# Designing a minibinder against ribulose-phosphate 3-epimerase

Target, bacterial ribulose-phosphate 3-epimerase: MKLSLSILNADFSSLLSHIEGLLDLVDYVHFDVMDGHFVPNLTFGPPFVNSLRGKLHLPFDIHLMIDRPSFYVPRFTVRPTDVITFHLEALDSPAETIETIRKLGCKVGISLRPRTPISTIFPFLDEIDWVLVMSVEPGFGGQEFLPQTLERLRALREKIGDRAISVAVDGGIGPHNVRAVLEAGADVVVVGAAIFRAANPREAALNLWKAAGHPKS

Starting binder: MSERDRILEIVARGERGELTEDDLKVLVEGPAEAYEYFAFARRAAERDGDEERLELLYEAFAEFVRRQ

Structure prediction before any mutation:
């Protein structure tokens, strides 16, 4: 398992100190970028993310919940190990957005809303490095995990075959379901609220690793 | 009539809750600009609480993507 730490529920005014005690337990820092149009929420964009790129050594997992990903992608500062993920349901064509992310020089990810058939991503599997499967509707924190996510993950894993593609899952994941998600075919688990809303965020992260049956790698 | 004009008429019918099966066939076979029209059509169905149309639009979108 790899763990991607969503900072959506972190204290932005003290972000680095808020996450410092977690950085040895996570593999990515996950940024939920929302524009108020693709989803009914507005978060942050390139200025915020870019201000942190030089202060954190971990790969960035940039999740674009925005209408015009191909316009905004060139504004991000990235490293080759970073991932930029866009939604197929955005207004831009995927071909344009994939090319734009490749030109920027990082890994390409695609995500789907829960209601978009998982087979919709299959034509792109030879062009991408990462799939983010949403286990909740994007744009809202604290939602319950959607049980149909497990069958979507199994279908996706079967279709991927031997391709070098990471499968990430985001939404409503904690100690009670993380093992089921990994067994269904996920490689990367995105967690935020279950960590930052816990009384002890570090212990919550350790308990997640224990429940997954994996030592922190 | 241009492909764009046909799609704009379909979007207008969708906003009135008047989408037909033939309209979905046109969108499925549409150009790359149809990504935008699917997005607007889904938002209209969400705004109207039209779960049946929303499900049809997600299925039609999957077929549109497959044909690209």
């Amino acid at each position: 398992m790899k763990l991607s730490l969503s900072i959506l529920n972190a204290d932005f005014s003290s972000l680095l100190s808020h996450i410092e005690g977690l950085l040895d337990l996570v593999d990515y820092v996950h940024f939920d970028v929302m524009d108020g149009h693709f989803v009914p929420n507005l978060t942050f964009g390139p200025p915020f993310v870019n201000s942190l790129r030089g202060k954190l050594h971990l790969p960035f997992d940039i999740h674009l919940m925005i209408d015009r990903p191909s316009f905004y992608v060139p504004r991000f500062t990235v490293r080759p190990t970073d991932v930029i993920t866009f939604h197929l349901e955005a207004l831009d064509s995927p071909a344009e957005t994939i090319e734009t992310i490749r030109k920027l020089g990082c890994k390409v990810g695609i995500s789907l809303r829960p209601r978009t058939p998982i087979s919709t991503i299959f034509p792109f599997l030879d062009e991408i490095d990462w799939v983010l499967v949403m286990s909740v509707e994007p744009g809202f924190g604290g939602q319950e995990f959607l049980p149909q996510t497990l069958e979507r993950l199994r279908a996706l894993r079967e279709k991927i075959g031997d391709r070098a593609i990471s499968v990430a899952v985001d939404g409503g994941i904690g100690p009670h379901n993380v093992r089921a998600v990994l067994e269904a075919g996920a490689d990367v688990v995105v967690v935020g609220a279950a960590i930052f809303r816990a009384a002890n965020p570090r212990e919550a992260a350790l308990n997640l690793w224990k429940a997954a049956g994996h030592p922190k790698s | 009539m241009s492909e764009r004009d046909r799609i704009l008429e379909i979007v207008a019918r969708g906003e009135r809750g008047e989408l037909t099966e033939d309209d979905l066939k046109v969108l499925v076979e549409g150009p790359a600009e149809a990504y935008e029209y699917f997005a607007f059509a889904r938002r209209a169905a969400e705004r109207d609480g039209d779960e049946e149309r929303l499900e049809l639009l997600y299925e039609a979108f999957a077929e549109f993507v497959r044909r690209q």

All structures and outcomes here were computed, and none was measured in an experiment.

1. With asparagine in place of the binder's Arg43, the complex showed impaired predicted binding. The arginine, on helix 3, had formed a salt bridge with target Asp67. Asparagine is shorter and uncharged and found no steady partner, so losing that bridge was the likely cost.

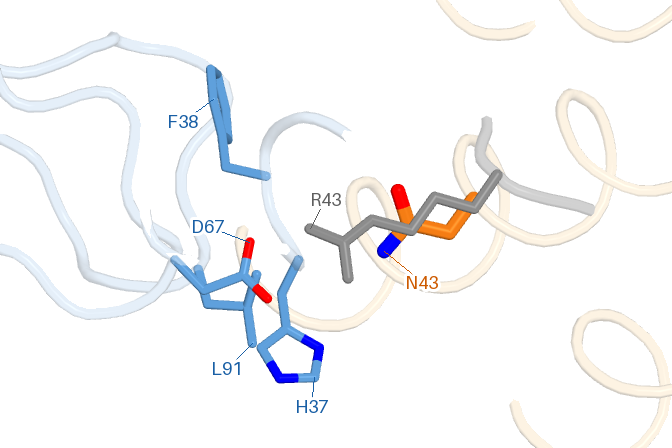
Asparagine (orange) in place of Arg43 (gray), with target His37, Phe38, Asp67 and Leu91 (blue). Here and below, any dashes link polar atoms that lie close in one sampled model; the description keeps to bonds found in a majority of the models.

2. The binder bearing isoleucine in place of Arg42 was predicted to engage the target less tightly than the running best, still the starting design. This helix 3 arginine had rested against target Glu89 and hydrogen-bonded to its backbone. Isoleucine's side chain cannot donate that bond and made no lasting contact. Binder Ala39 also came away from target Leu91.

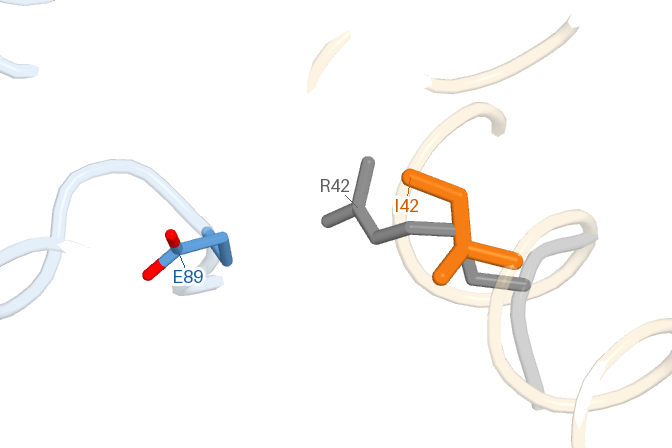
Isoleucine in place of Arg42, with target Glu89.

3. Lysine in place of Arg43, plus aspartate in place of Glu55, came out as probably tighter than the running best in the prediction. Lysine kept the bridge to target Asp67 and added a hydrogen bond to the backbone of target His37. On helix 4, Asp55 formed a salt bridge with target Arg115, which the glutamate had only grazed. Binder Glu51 gained a backbone hydrogen bond to that arginine, while binder Phe61 lost touch with target Thr116. Either swap could explain the gain, and both were kept.

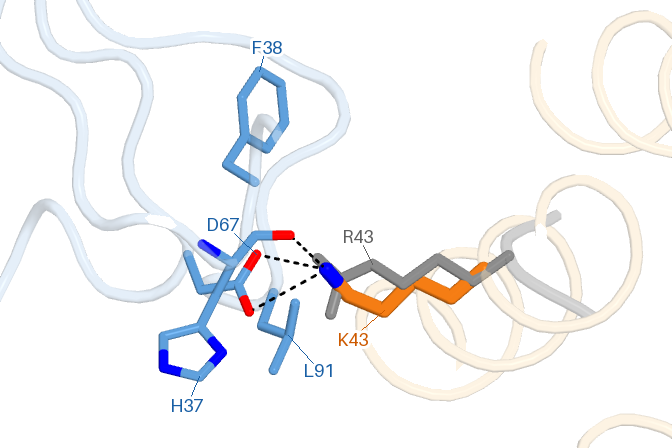
Lysine in place of Arg43, with target His37, Phe38, Asp67 and Leu91.

4. Following swaps to tyrosine in place of Leu54 and aspartate in place of Ala62, predicted binding was greatly impaired. On helix 4, Leu54 had leaned on target Arg115, and Ala62 on target Pro117 and Thr120. The variant could not be placed reliably, leaving its contacts unknown. Extra bulk, or a charge in a close-fitting spot, may have been responsible.

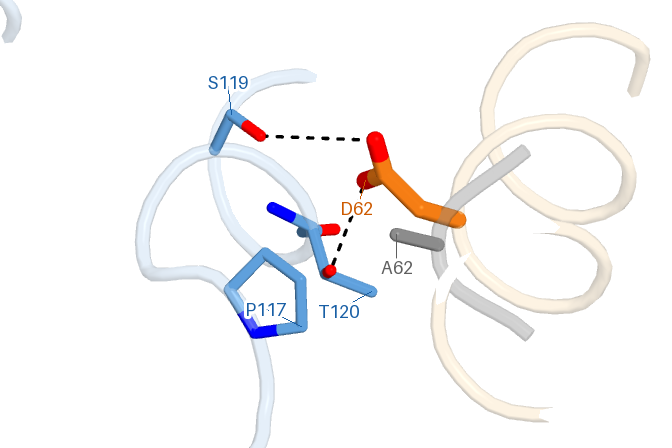
Aspartate in place of Ala62, with target Pro117, Ser119 and Thr120.

5. The binder bearing glutamine in place of Glu36, arginine in place of Lys43 and leucine in place of Val65 was expected to bind far less tightly than the running best. No trustworthy arrangement emerged. Glutamine removed the charge that had paired with target Arg68, arginine displaced the lysine bonded to target His37, and leucine enlarged a side chain nestled against target Thr120 and Phe124. Any of these could have contributed.

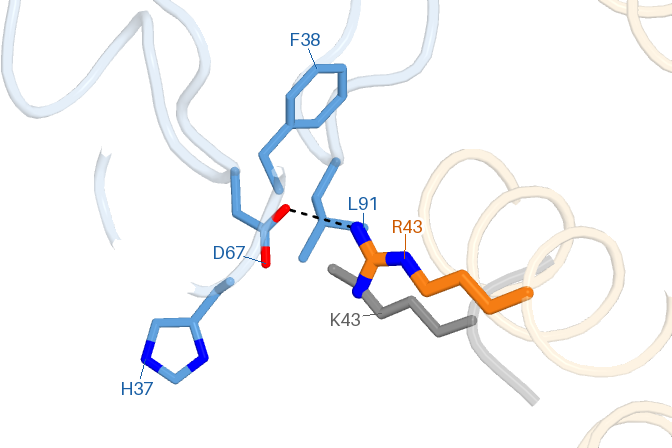
Arginine in place of Lys43, with target His37, Phe38, Asp67 and Leu91.

6. Phenylalanine in place of Glu51 was flagged by the prediction as probably much looser than the running best. The ring lay against target Arg115, but the glutamate's salt bridge and backbone hydrogen bond were gone, as was the contact between binder Ala39 and target Leu91. Nonpolar contact seemed a poor substitute for charge pairing at this helix 4 position.

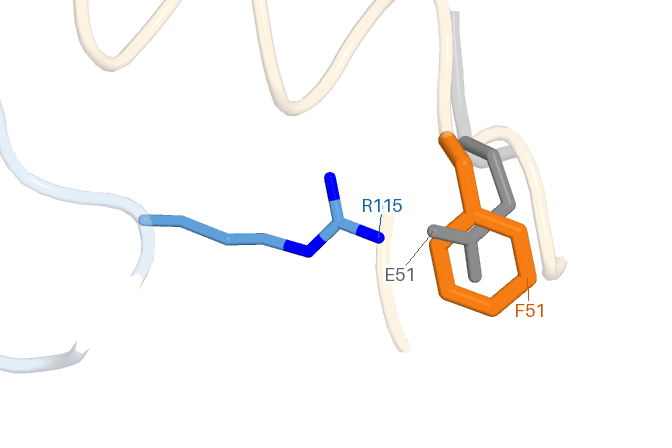
Phenylalanine in place of Glu51, with target Arg115.

7. With isoleucine in place of Glu59 on helix 4, the complex showed weaker computed binding. The glutamate had only brushed target Pro117, and isoleucine had no steady contact. The contacts do not explain this loss.

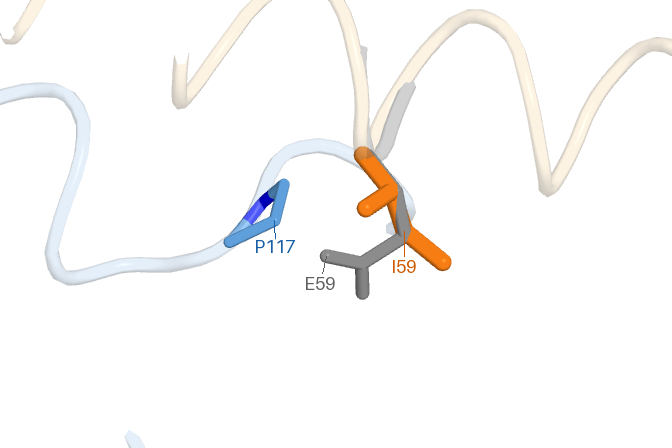
Isoleucine in place of Glu59, with target Pro117.

8. The binder bearing leucine in place of Phe40 was predicted to engage the target more tightly than the running best. Leucine gave up the ring's close contact with target Leu91, but binder Glu36 gained a backbone-to-backbone hydrogen bond with that same residue. The smaller side chain may have let helix 3 settle more favorably. The swap was carried forward.

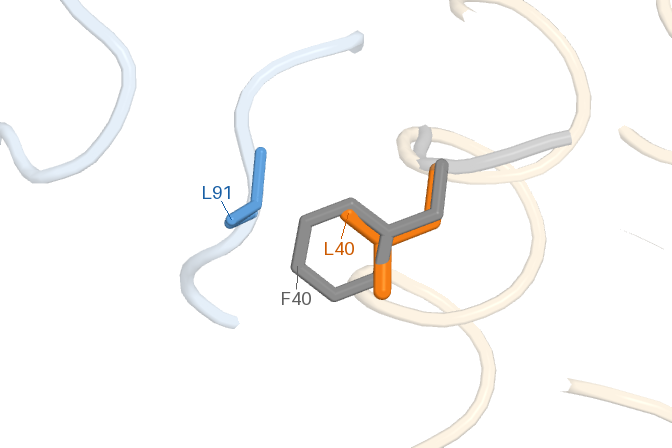
Leucine in place of Phe40, with target Leu91.

9. Alanine in place of Glu51, together with valine in place of Phe61, was modelled as probably far looser than the running best. The binder's placement was uncertain. Alanine could not have kept the salt bridge to target Arg115, and valine was probably too small to span target Leu88, Glu89 and Thr120 as the ring had. The two effects could not be separated.

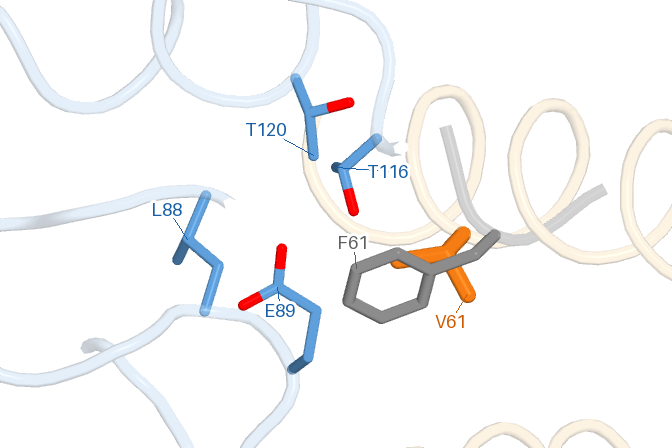
Valine in place of Phe61, with target Leu88, Glu89, Thr116 and Thr120.

10. Following swaps to phenylalanine in place of Ile7, glutamate in place of Ala32 and asparagine in place of Asp48, predicted binding improved. On helix 3, Glu32 lay along target Ser93 and hydrogen-bonded to it, where alanine had hardly reached, while binder Tyr35 lost contact with that serine. Binder positions 7 and 48 had no steady target contact before or after. The new bond is a plausible cause but was not tested alone. All three swaps were kept.

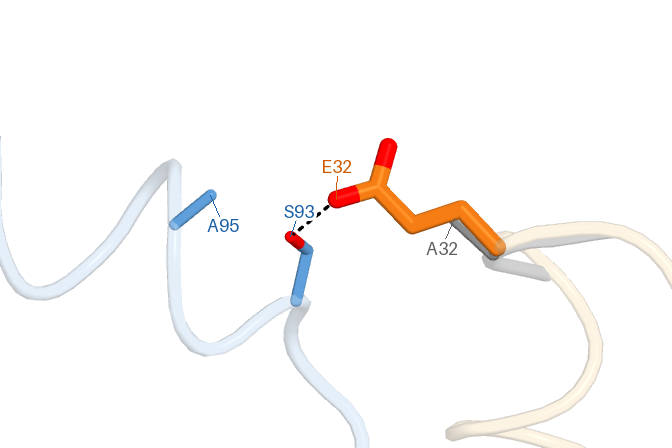
Glutamate in place of Ala32, with target Ser93 and Ala95.

11. The binder bearing tyrosine in place of Leu40, aspartate in place of Glu51 and arginine in place of Leu54 was predicted to hold the target far less tightly than the running best. Asp51 kept the charge but lost target Arg115, perhaps for lack of reach, and Arg54 put a positive charge right beside that arginine. Contacts gained by binder Tyr40 with target Leu91, and by binder Tyr35 with target Ser93, apparently did not compensate.

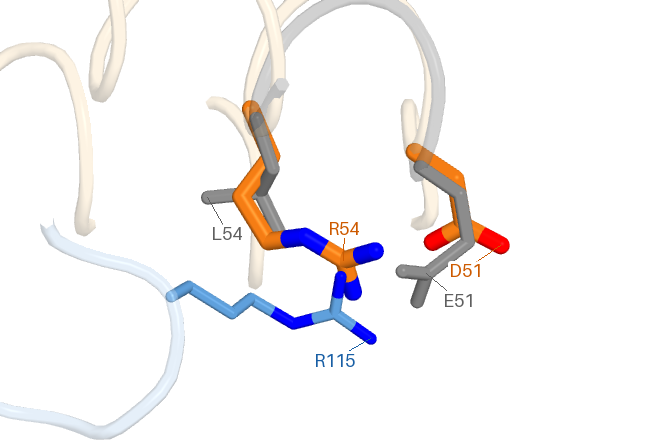
Arginine in place of Leu54 and aspartate in place of Glu51, with target Arg115.

12. Arginine in place of Glu32, methionine in place of Arg42 and tyrosine in place of Lys43 were together computed as probably much looser than the running best. No reliable complex was obtained. The swaps replaced the helix 3 side chains bonded to target Ser93, His37 and Asp67, which may explain the drop. Binder Arg42 had been only skimming target Glu89 by this stage.

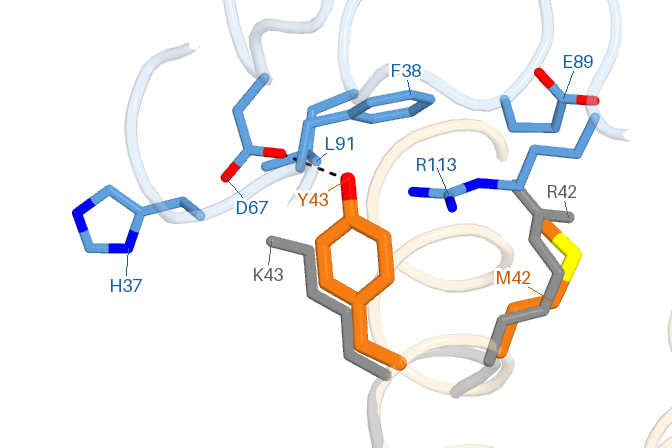
Tyrosine in place of Lys43 and methionine in place of Arg42, with target His37, Asp67, Glu89 and nearby residues.

13. With glutamine in place of Phe61, the complex showed severely impaired predicted binding. In the running best, this helix 4 ring had covered target Leu88, Glu89, Thr116 and Thr120, whereas glutamine merely grazed Leu88. That patch appears to need a broad hydrophobic surface, which a flexible polar amide cannot supply.

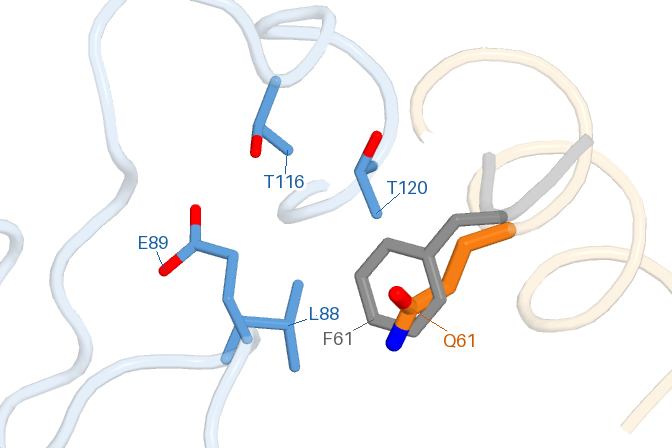
Glutamine in place of Phe61, with target Leu88, Glu89, Thr116 and Thr120.

14. The binder bearing serine in place of Lys43 and histidine in place of Ala62 was expected to engage the target much less tightly than the running best. Short, neutral serine lost both target His37 and Asp67. Histidine stayed against target Pro117 and Thr120 and added a hydrogen bond to Ser119. The contacts point toward the missing lysine, though a cost from histidine's bulk cannot be excluded.

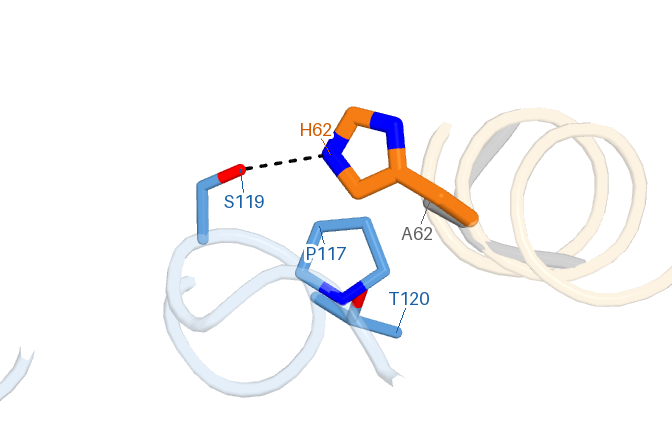
Histidine in place of Ala62, with target Pro117, Ser119 and Thr120.

15. Alanine in place of Glu32, glutamine in place of Leu40 and arginine in place of Lys43 were flagged in the prediction as probably far looser than the running best. Arginine still bridged to target Asp67, but the hydrogen bonds to target His37 and Ser93 disappeared, as did the backbone bond between binder Glu36 and target Leu91. Gln40 found no partner, and binder Tyr35 returned to Ser93. The lost bonds may have mattered collectively.

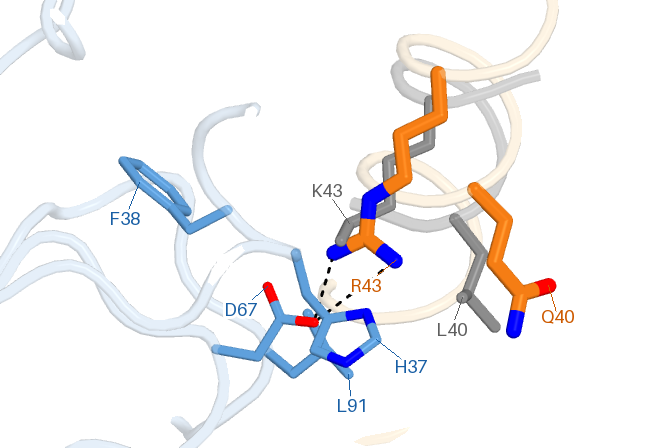
Arginine in place of Lys43 and glutamine in place of Leu40, with target His37, Phe38, Asp67 and Leu91.

16. Following swaps to leucine in place of Glu36 and isoleucine in place of Leu54, modelled binding was impaired. Leu36 still touched target Leu91 but lost the backbone bond to it and the salt bridge to target Arg68. Ile54 remained against target Arg115. The lost polar contacts offer an explanation, although neither swap was tried alone.

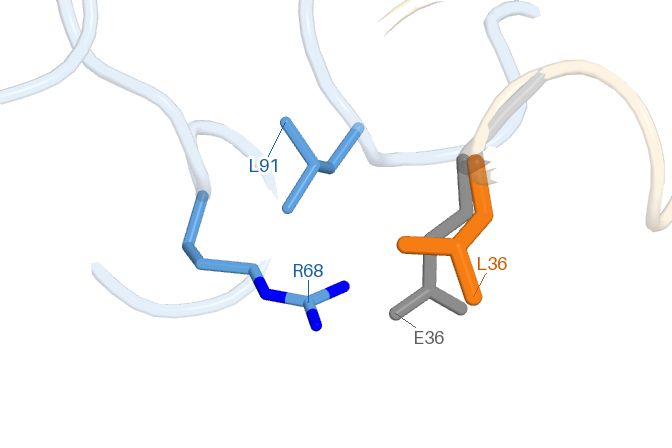
Leucine in place of Glu36, with target Arg68 and Leu91.

17. The binder bearing alanine in place of Gly14 was predicted to engage the target more tightly than the running best. Neither residue at this helix 1 position made steady target contact, so the interface offers no explanation. Alanine favors helices more than glycine does and may have steadied the fold. The swap was kept.

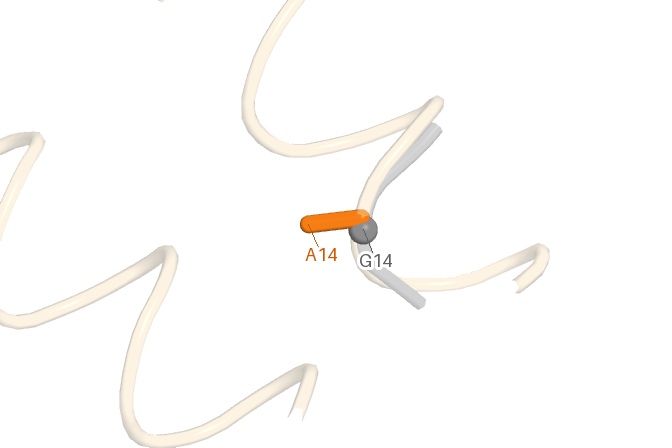
Alanine in place of Gly14, with no target residue near enough to show.

The best design came from trial 17 and was predicted to bind far better than the start. It carried Phe7, Ala14, Glu32, Leu40, Lys43, Asn48 and Asp55.

Final binder: MSERDRFLEIVARAERGELTEDDLKVLVEGPEEAYEYFALARKAAERNGDEERLDLLYEAFAEFVRRQ

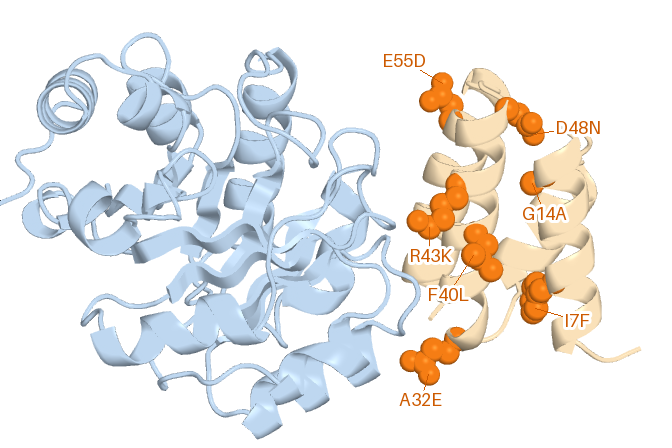
The final complex, with the target pale blue, the binder pale orange and the changed side chains as orange spheres.

For this target, the predictions favored polar anchors along binder helix 3: lysine at 43 for target Asp67 and His37, arginine at 42 for the backbone of target Glu89, and glutamates at 36 and 32 for target Arg68 and Ser93, respectively. Support for Lys43, Glu36 and Glu32 came from combined swaps. Near target Leu91, leucine at binder position 40 did better than phenylalanine.

On helix 4, they favored surrounding target Arg115 with glutamate at 51, aspartate at 55 and the uncharged Leu54 and Tyr58. They also favored a large hydrophobic ring at 61, with the compact Ala62 and Val65 covering target Pro117, Thr120 and Phe124.

The predictions argued most directly against neutral replacements at binder positions 42, 43 and 51, glutamine at 61 and isoleucine at 59. Less certainly, they disfavored a shorter acid at 51, a positive charge at 54 and larger side chains at 62.